Changing a minibinder against a bacterial DUF488 family protein

An exposed tryptophan, a broad, flat and largely greasy side chain, marks the binding site on this target, a bacterial DUF488 family protein. The loop that carries it also holds arginines, and more arginines and lysines line the helices nearby. The binder is a 94-residue minibinder. Structures and outcomes here are both computed, not measured, so every statement about binding is a prediction.

Target sequence: MSSRARTGEKARKRASTARKTSPQRRTLIRVKRAYDPPEAEDGIRILIDRLWPRGVTKAKLAADAWPRELTPSTALRKWYRHDAAQFPEFRRRYLAELAGHEEALAELRKLVRGKRATLVTATRALDCSHAQVLREVLAGKARAGSVRS
Starting binder, the first parent sequence: SVLEVFRKFLRLVGEAEELKELQEDFLDIHDMFVDEVLNSDEDSEEQVDDGEDLMNELAEILDEYKNATSQEELEELKRRLKEQIRRFLRKNSQ

Predicted structure:
Amino acid sequence: MSSRARTGEKARKRASTARKTSPQRRTLIRVKRAYDPPEAEDGIRILIDRLWPRGVTKAKLAADAWPRELTPSTALRKWYRHDAAQFPEFRRRYLAELAGHEEALAELRKLVRGKRATLVTATRALDCSHAQVLREVLAGKARAGSVRS
Amino acid sequence: SVLEVFRKFLRLVGEAEELKELQEDFLDIHDMFVDEVLNSDEDSEEQVDDGEDLMNELAEILDEYKNATSQEELEELKRRLKEQIRRFLRKNSQ
């Protein structure tokens, strides 16, 4: 018989927090331009640009979160300049940067767990943007810090 | 350079006579910042970061005043914009 006071409290806390221990399935994560209208299907809207989108009001952007620390570094952004031939290397470097921000990633995962979420960016080149990389990380298809050849 | 972008906006804020002018000027400043700071290697990473923080703060202030209709509100908006730009310039000037 476990100690009721402490063991029970800890077991109940694990069980309470283990709303997340039923195996969490992939969160549905979309990527969208900041200039496209918000839709109900967007769910939790997350701005993932360091610079606020040109001319967009807070009401029109309708962002629920703006995790600036999870955006690519200035050095990486200047290096990349959205050259699609460089996207594999950009992805590798950005994943490495995200490893330095595990607390912010954990908070973002908590925010989107079990919900629809949409990463919002002003970037035109969505397919080769940081948004795709972050989407993969949040969906469990990539790990912060991983290096892929 | 990042300094040139914000010196220009400081002047434009001083010259503006209505909210619409400030809003339109800021759109132009955003384009200039992207082209001359983010797409350039002229400024240090710290200057770029500080400049982006300033751009974000200016956008927030403009959004706060987006429904302003009085001269008093316009002057307060201009004062707040100038204060942030001048703080940035003092920190980042040679």

The tryptophan is the target's Trp52, in the loop running from Arg50 to Thr57. The binder covers it with two helices. In helix 2, Leu27, His30 and Asp31 meet the target's Arg54. In helix 3, Asp49, Glu52 and Asp53 form salt bridges with the target's Arg50, Met55 packs on its Leu51, and Ala59 lies against Trp52 itself. Each variant below is compared with the parent sequence of the moment, which is replaced only when a variant is predicted to bind better.

The first variant, F33L/D49E/N56Q, shows a large predicted loss. In the parent sequence, the binder's Phe33 packs on the target's Leu51, Asp49 pairs with Arg50 and hydrogen-bonds to Thr74, and the Asn56 side chain hydrogen-bonds to the backbone of Arg50 and Trp52. Leu33 and Glu49 keep only marginal contact, and Gln56 keeps only its packing on the target's Trp66. Glu and Gln carry the same groups as Asp and Asn on longer chains, so a poorer fit is a likely reason, though the three changes cannot be separated.

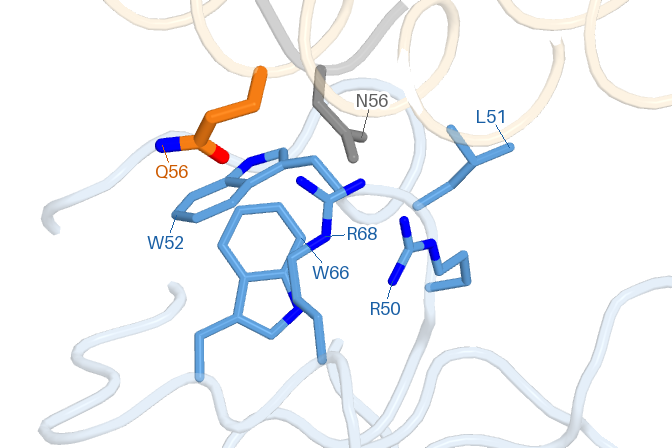
N56Q, with the old side chain in gray, the new one in orange, and the target's Arg50, Leu51, Trp52, Trp66 and Arg68 in blue. Here and below, any dashes link polar atoms that lie close in one sampled model; a bond that most other predictions lack is treated as absent in the text.

E45R/A59R/K66E is predicted to be strongly deleterious against the same parent sequence. Glu45 packs on the target's Thr74 and Ala75, Ala59 packs on Trp52, and Lys66, in the loop after helix 3, only grazes Thr57. The model places this variant too uncertainly for new contacts to be read. Two added arginines facing a site already rich in positive charge probably invite repulsion, and the one at position 59 is also far larger than alanine.

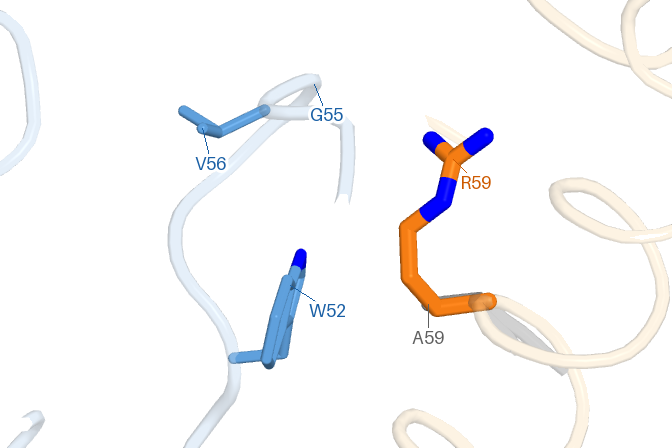
A59R, laid onto the earlier design's pose, near the target's Trp52, Gly55 and Val56.

E52Y, a single change in the middle of helix 3, is predicted to diminish binding greatly. Glu52 packs on the target's Arg50 and forms salt bridges with both Arg50 and Arg77. Tyrosine is bulkier and has no negative charge to offer two arginines, which probably accounts for the loss; the variant's own pose is not reliable enough to show more.

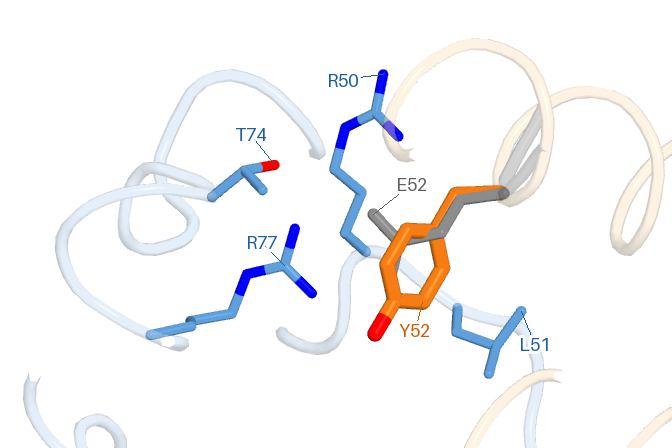
E52Y, laid onto the earlier design's pose, near the target's Arg50, Leu51, Thr74 and Arg77.

L27I/N39A/N56L brings another large predicted loss. Leu27 packs on the target's Arg54, the backbone of Asn39 hydrogen-bonds to Arg81, and Asn56 bonds to the loop backbone and packs on Trp66. No dependable pose emerges for the variant. Leucine at position 56 cannot form the side-chain hydrogen bonds that asparagine makes, a plausible contributor, but the other two changes may matter as well.

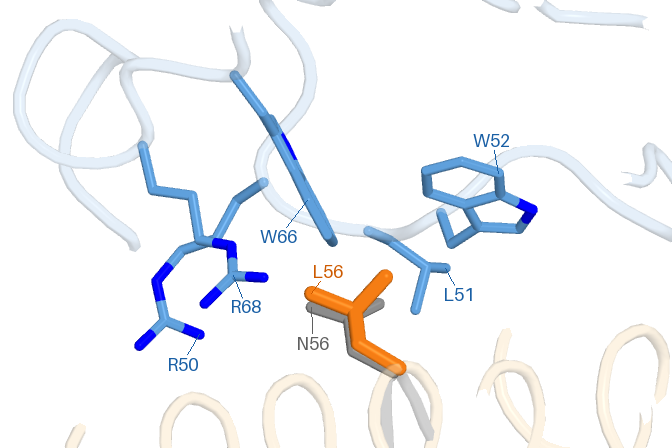
N56L, laid onto the earlier design's pose, near the target's Arg50, Leu51, Trp52, Trp66 and Arg68.

E52K returns to the glutamate between the target's Arg50 and Arg77, and it too is predicted to be strongly deleterious. Again the modelled placement is uncertain. Here the charge is reversed, so two attractions would be expected to become repulsions.

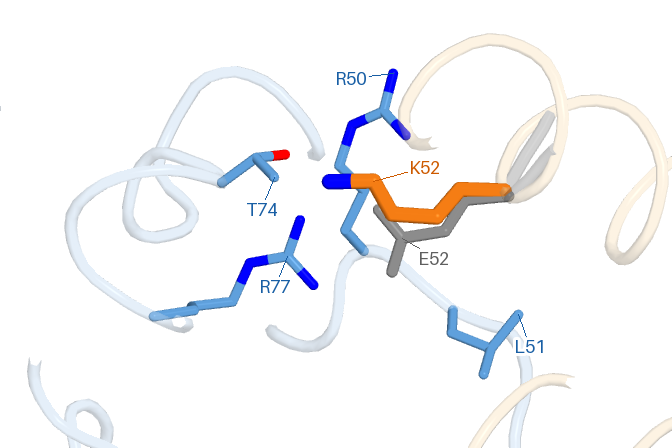
E52K, laid onto the earlier design's pose, near the target's Arg50, Leu51, Thr74 and Arg77.

H30Y/D43Y/D63F is predicted to be beneficial, a plain gain, and becomes the parent sequence. Tyr30 keeps the side-chain hydrogen bond to the backbone of the target's Trp52 and the packing on Arg54. Position 43, in the loop between the helices, has no steady contact before or after. At the end of helix 3, Asp63 had touched Lys58 and bonded to its backbone; Phe63 packs on Gly55 instead, with a backbone-to-backbone hydrogen bond to Lys58. Added aromatic surface beside the loop may help, but the gain belongs to the three changes together.

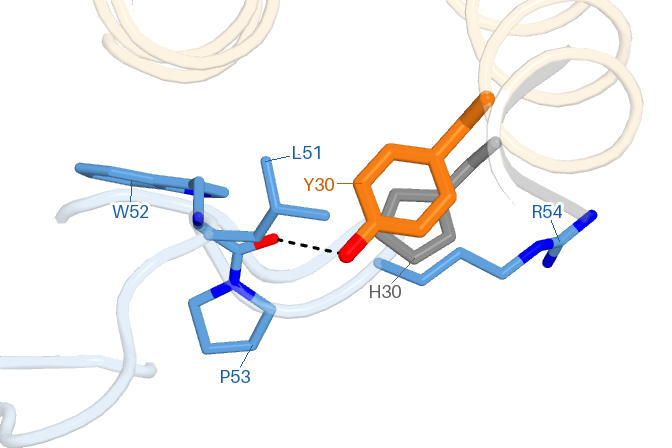
H30Y near the target's Leu51, Trp52, Pro53 and Arg54.

Y30T/E45Q/E60I, built on that new parent sequence, carries a large predicted loss. Thr30 still packs on the target's Arg54 but loses the hydrogen bond to the Trp52 backbone. Gln45 keeps Thr74 and gives up Ala75. Glu60 had packed on Trp52 and Trp66 and paired with Arg68; Ile60 retains only Trp66. Isoleucine cannot make a salt bridge, and threonine is much smaller than tyrosine, so both may contribute.

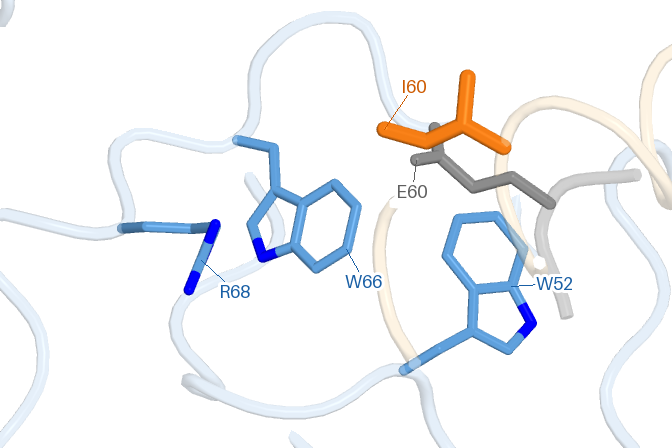
E60I near the target's Trp52, Trp66 and Arg68.

E45D, at the start of helix 3, is predicted to boost binding, again a plain gain, and is carried forward as the parent sequence. Glu45 packs on the target's Thr74 and Ala75. Asp45 does the same and adds a salt bridge with Lys78, while Tyr30 also regains contact with Leu51. The shorter acid seems to suit this spot better, and as the only change it earns the credit.

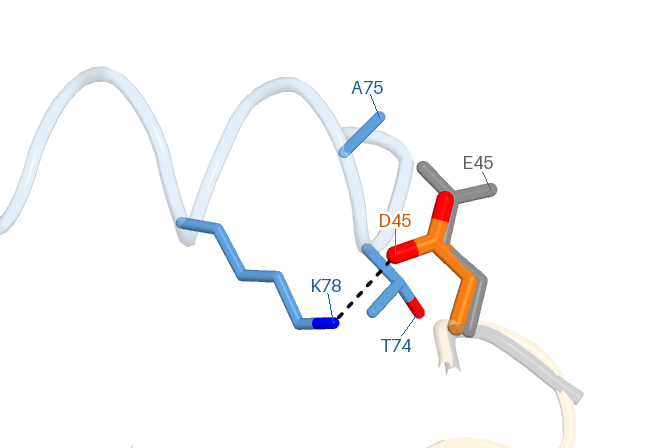
E45D near the target's Thr74, Ala75 and Lys78.

L27F/D31Q/E64V is predicted to diminish binding greatly. Phe27 shifts its packing from the target's Arg54 to Gly55, and Gln31 loses Asp31's salt bridge with Arg54, leaving only slight contact. Position 64 lies at the margin with either residue. Losing a negative charge beside an arginine is a likely part of the cause, though Phe27 may share it.

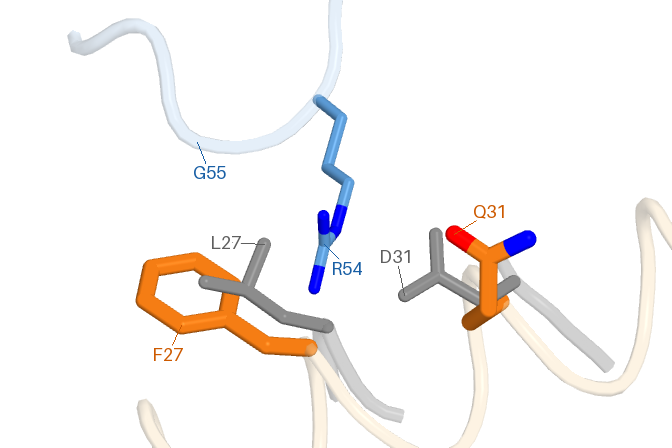
L27F and D31Q near the target's Arg54 and Gly55.

L27M/Y30W/D45N is predicted to be neutral, so the parent sequence stays. Met27 packs on the target's Arg54 and Gly55. Trp30 keeps every contact of Tyr30, including the hydrogen bond to the Trp52 backbone. Asn45 still packs on Thr74 and Ala75 and exchanges the salt bridge with Lys78 for a hydrogen bond. The substitutes are similar enough to preserve most contacts, which fits the result, although small opposing effects could be hidden.

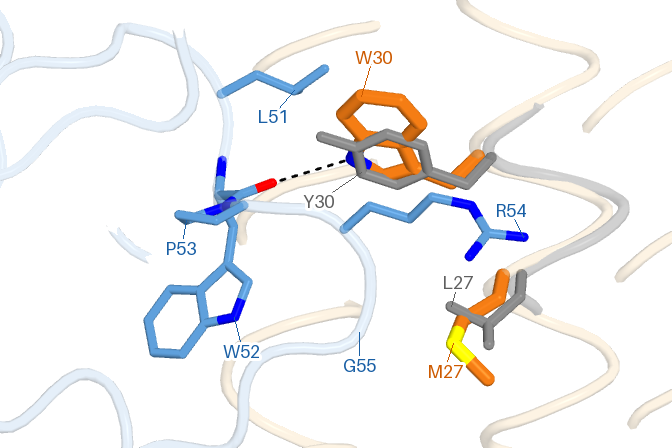
L27M and Y30W near the target's Leu51, Trp52, Pro53, Arg54 and Gly55.

M55F, a single change on helix 3, gives a large predicted loss. Met55 packs on the target's Leu51; Phe55 has no steady contact, and Tyr30 loses its hydrogen bond to the Trp52 backbone. The rigid ring probably fits poorly where a slim, flexible chain did well.

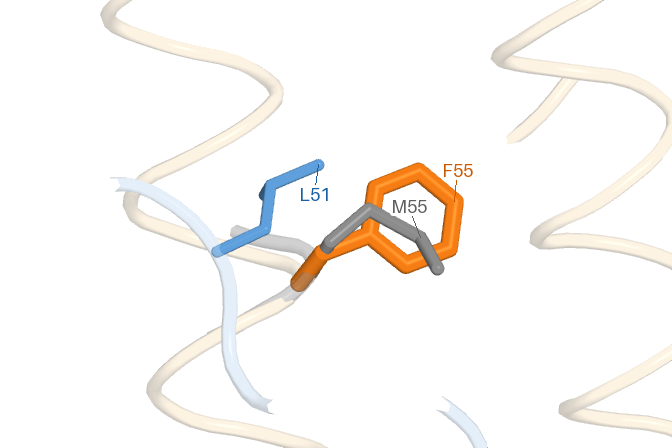
M55F near the target's Leu51.

L27Q is predicted to be deleterious, a plain loss rather than a large one. Gln27 still packs on the target's Arg54, but elsewhere Asp49 loses its salt bridge with Arg50. A polar side chain may simply be less favorable than leucine here; the local contact does not explain the result by itself.

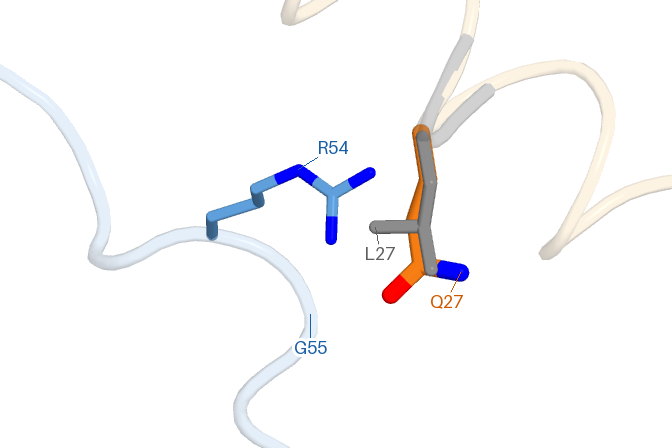
L27Q near the target's Arg54 and Gly55.

S44A, in the loop between the helices, is predicted to be neutral. Serine and alanine alike sit at the edge of the target's Lys78 with only marginal contact, so there is little for the change to disturb.

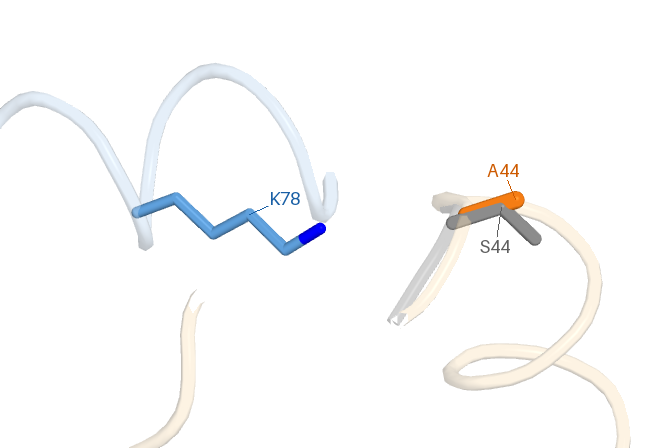
S44A near the target's Lys78.

K66W is predicted to diminish binding, a plain loss. Trp66 of the binder packs on the target's Thr57, which Lys66 scarcely reached, and Phe63 gains Trp52. Against that, Glu52 loses its packing and salt bridge with Arg50, and Ala59 loses Trp52. The bulky ring may buy its local contact by disturbing better ones.

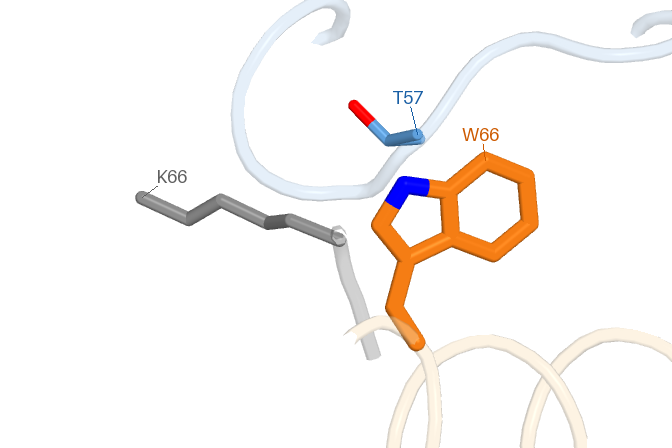
K66W near the target's Thr57, with the old binder laid onto the new pose.

L27F/L38K/K66L shows a large predicted loss. Phe27 packs on the target's Arg54 and Gly55, and Leu66 on Thr57. Leu38, whose backbone hydrogen-bonds to Arg81, becomes a lysine without steady contact, and Glu60 no longer packs on Trp52 or Trp66. An extra positive charge near Arg81 is probably unwelcome, but the changes cannot be told apart.

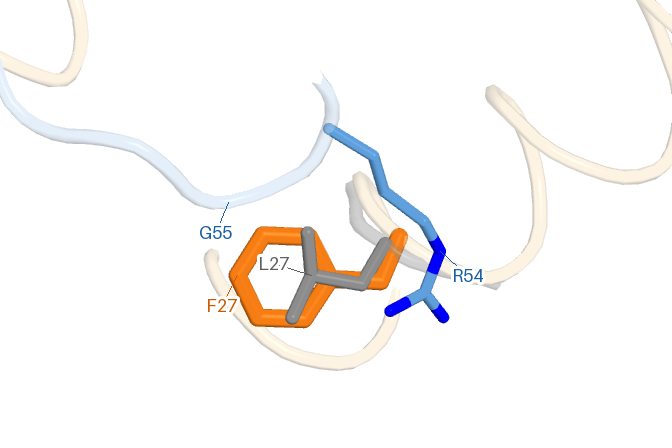
L27F near the target's Arg54 and Gly55.

Y30F/D31Y/Y65D is predicted to be strongly deleterious. Phe30 keeps its packing on the target's Leu51 and Arg54 but, lacking a hydroxyl, loses the hydrogen bond to the Trp52 backbone. Tyr31 packs on and hydrogen-bonds to Arg54 in place of a salt bridge. Asp65 gains contacts with Lys58 and Ala59, yet Asp45 loses its salt bridge with Lys78. The lost polar and charged contacts may outweigh the new ones.

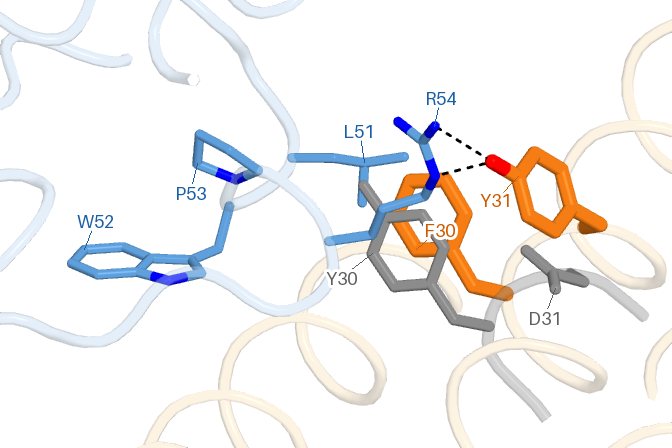
Y30F and D31Y near the target's Leu51, Trp52, Pro53 and Arg54.

Y43W is predicted to be neutral. The hydrogen bond to the target's Lys78 comes from the binder's backbone at position 43, so it can survive a change of side chain, and it does. Asp49 and Glu52 lose salt bridges with Arg50, while Glu60 and Glu64 gain contacts with Lys58; why these shifts balance is not clear from the contacts.

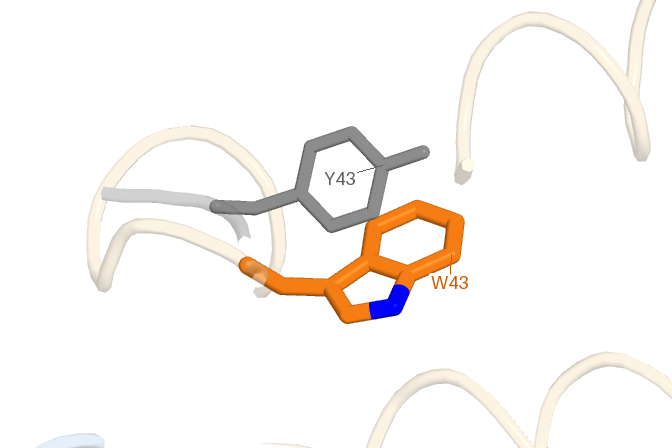
Y43W, with no target residue close enough to be drawn.

The best design overall is therefore the parent sequence set by E45D, which differs from the starting binder by H30Y, D43Y, E45D and D63F and is predicted to bind better than it.

Final binder: SVLEVFRKFLRLVGEAEELKELQEDFLDIYDMFVDEVLNSDEYSDEQVDDGEDLMNELAEILFEYKNATSQEELEELKRRLKEQIRRFLRKNSQ

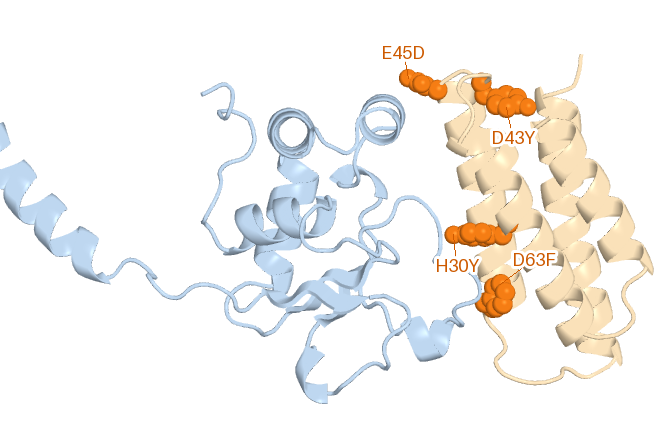
The whole final complex, with the target in pale blue, the binder in pale orange, and the side chains that differ from the start as orange spheres.

What the predictions favor, then, is a binder that answers this target's positive charge with well-placed acids and fits closely around Trp52 and its loop. The clearest demand is at position 52, where glutamate faces the target's Arg50 and Arg77 and both single replacements are predicted to cost heavily. Position 55 wants methionine against Leu51, not a rigid ring. Position 45 favors a short acid near Lys78, though asparagine was tolerated in company. Position 27 favors leucine over glutamine; methionine was neutral in a combination, while isoleucine and phenylalanine appeared only in combinations that lost. At position 30, a large aromatic that can hydrogen-bond to the Trp52 backbone looks suitable, and at position 63 phenylalanine came with a gain, but neither was tested alone. Asp31, Asp49, Asn56, Ala59 and Glu60 are best kept, with the caution that their replacements were always grouped with others. Positions 43 and 44 appear forgiving. The things to avoid are added positive charge facing the arginines and lysines, lost acids at the salt bridges, and bulk at the edge, as at position 66, that gains one contact while loosening the center.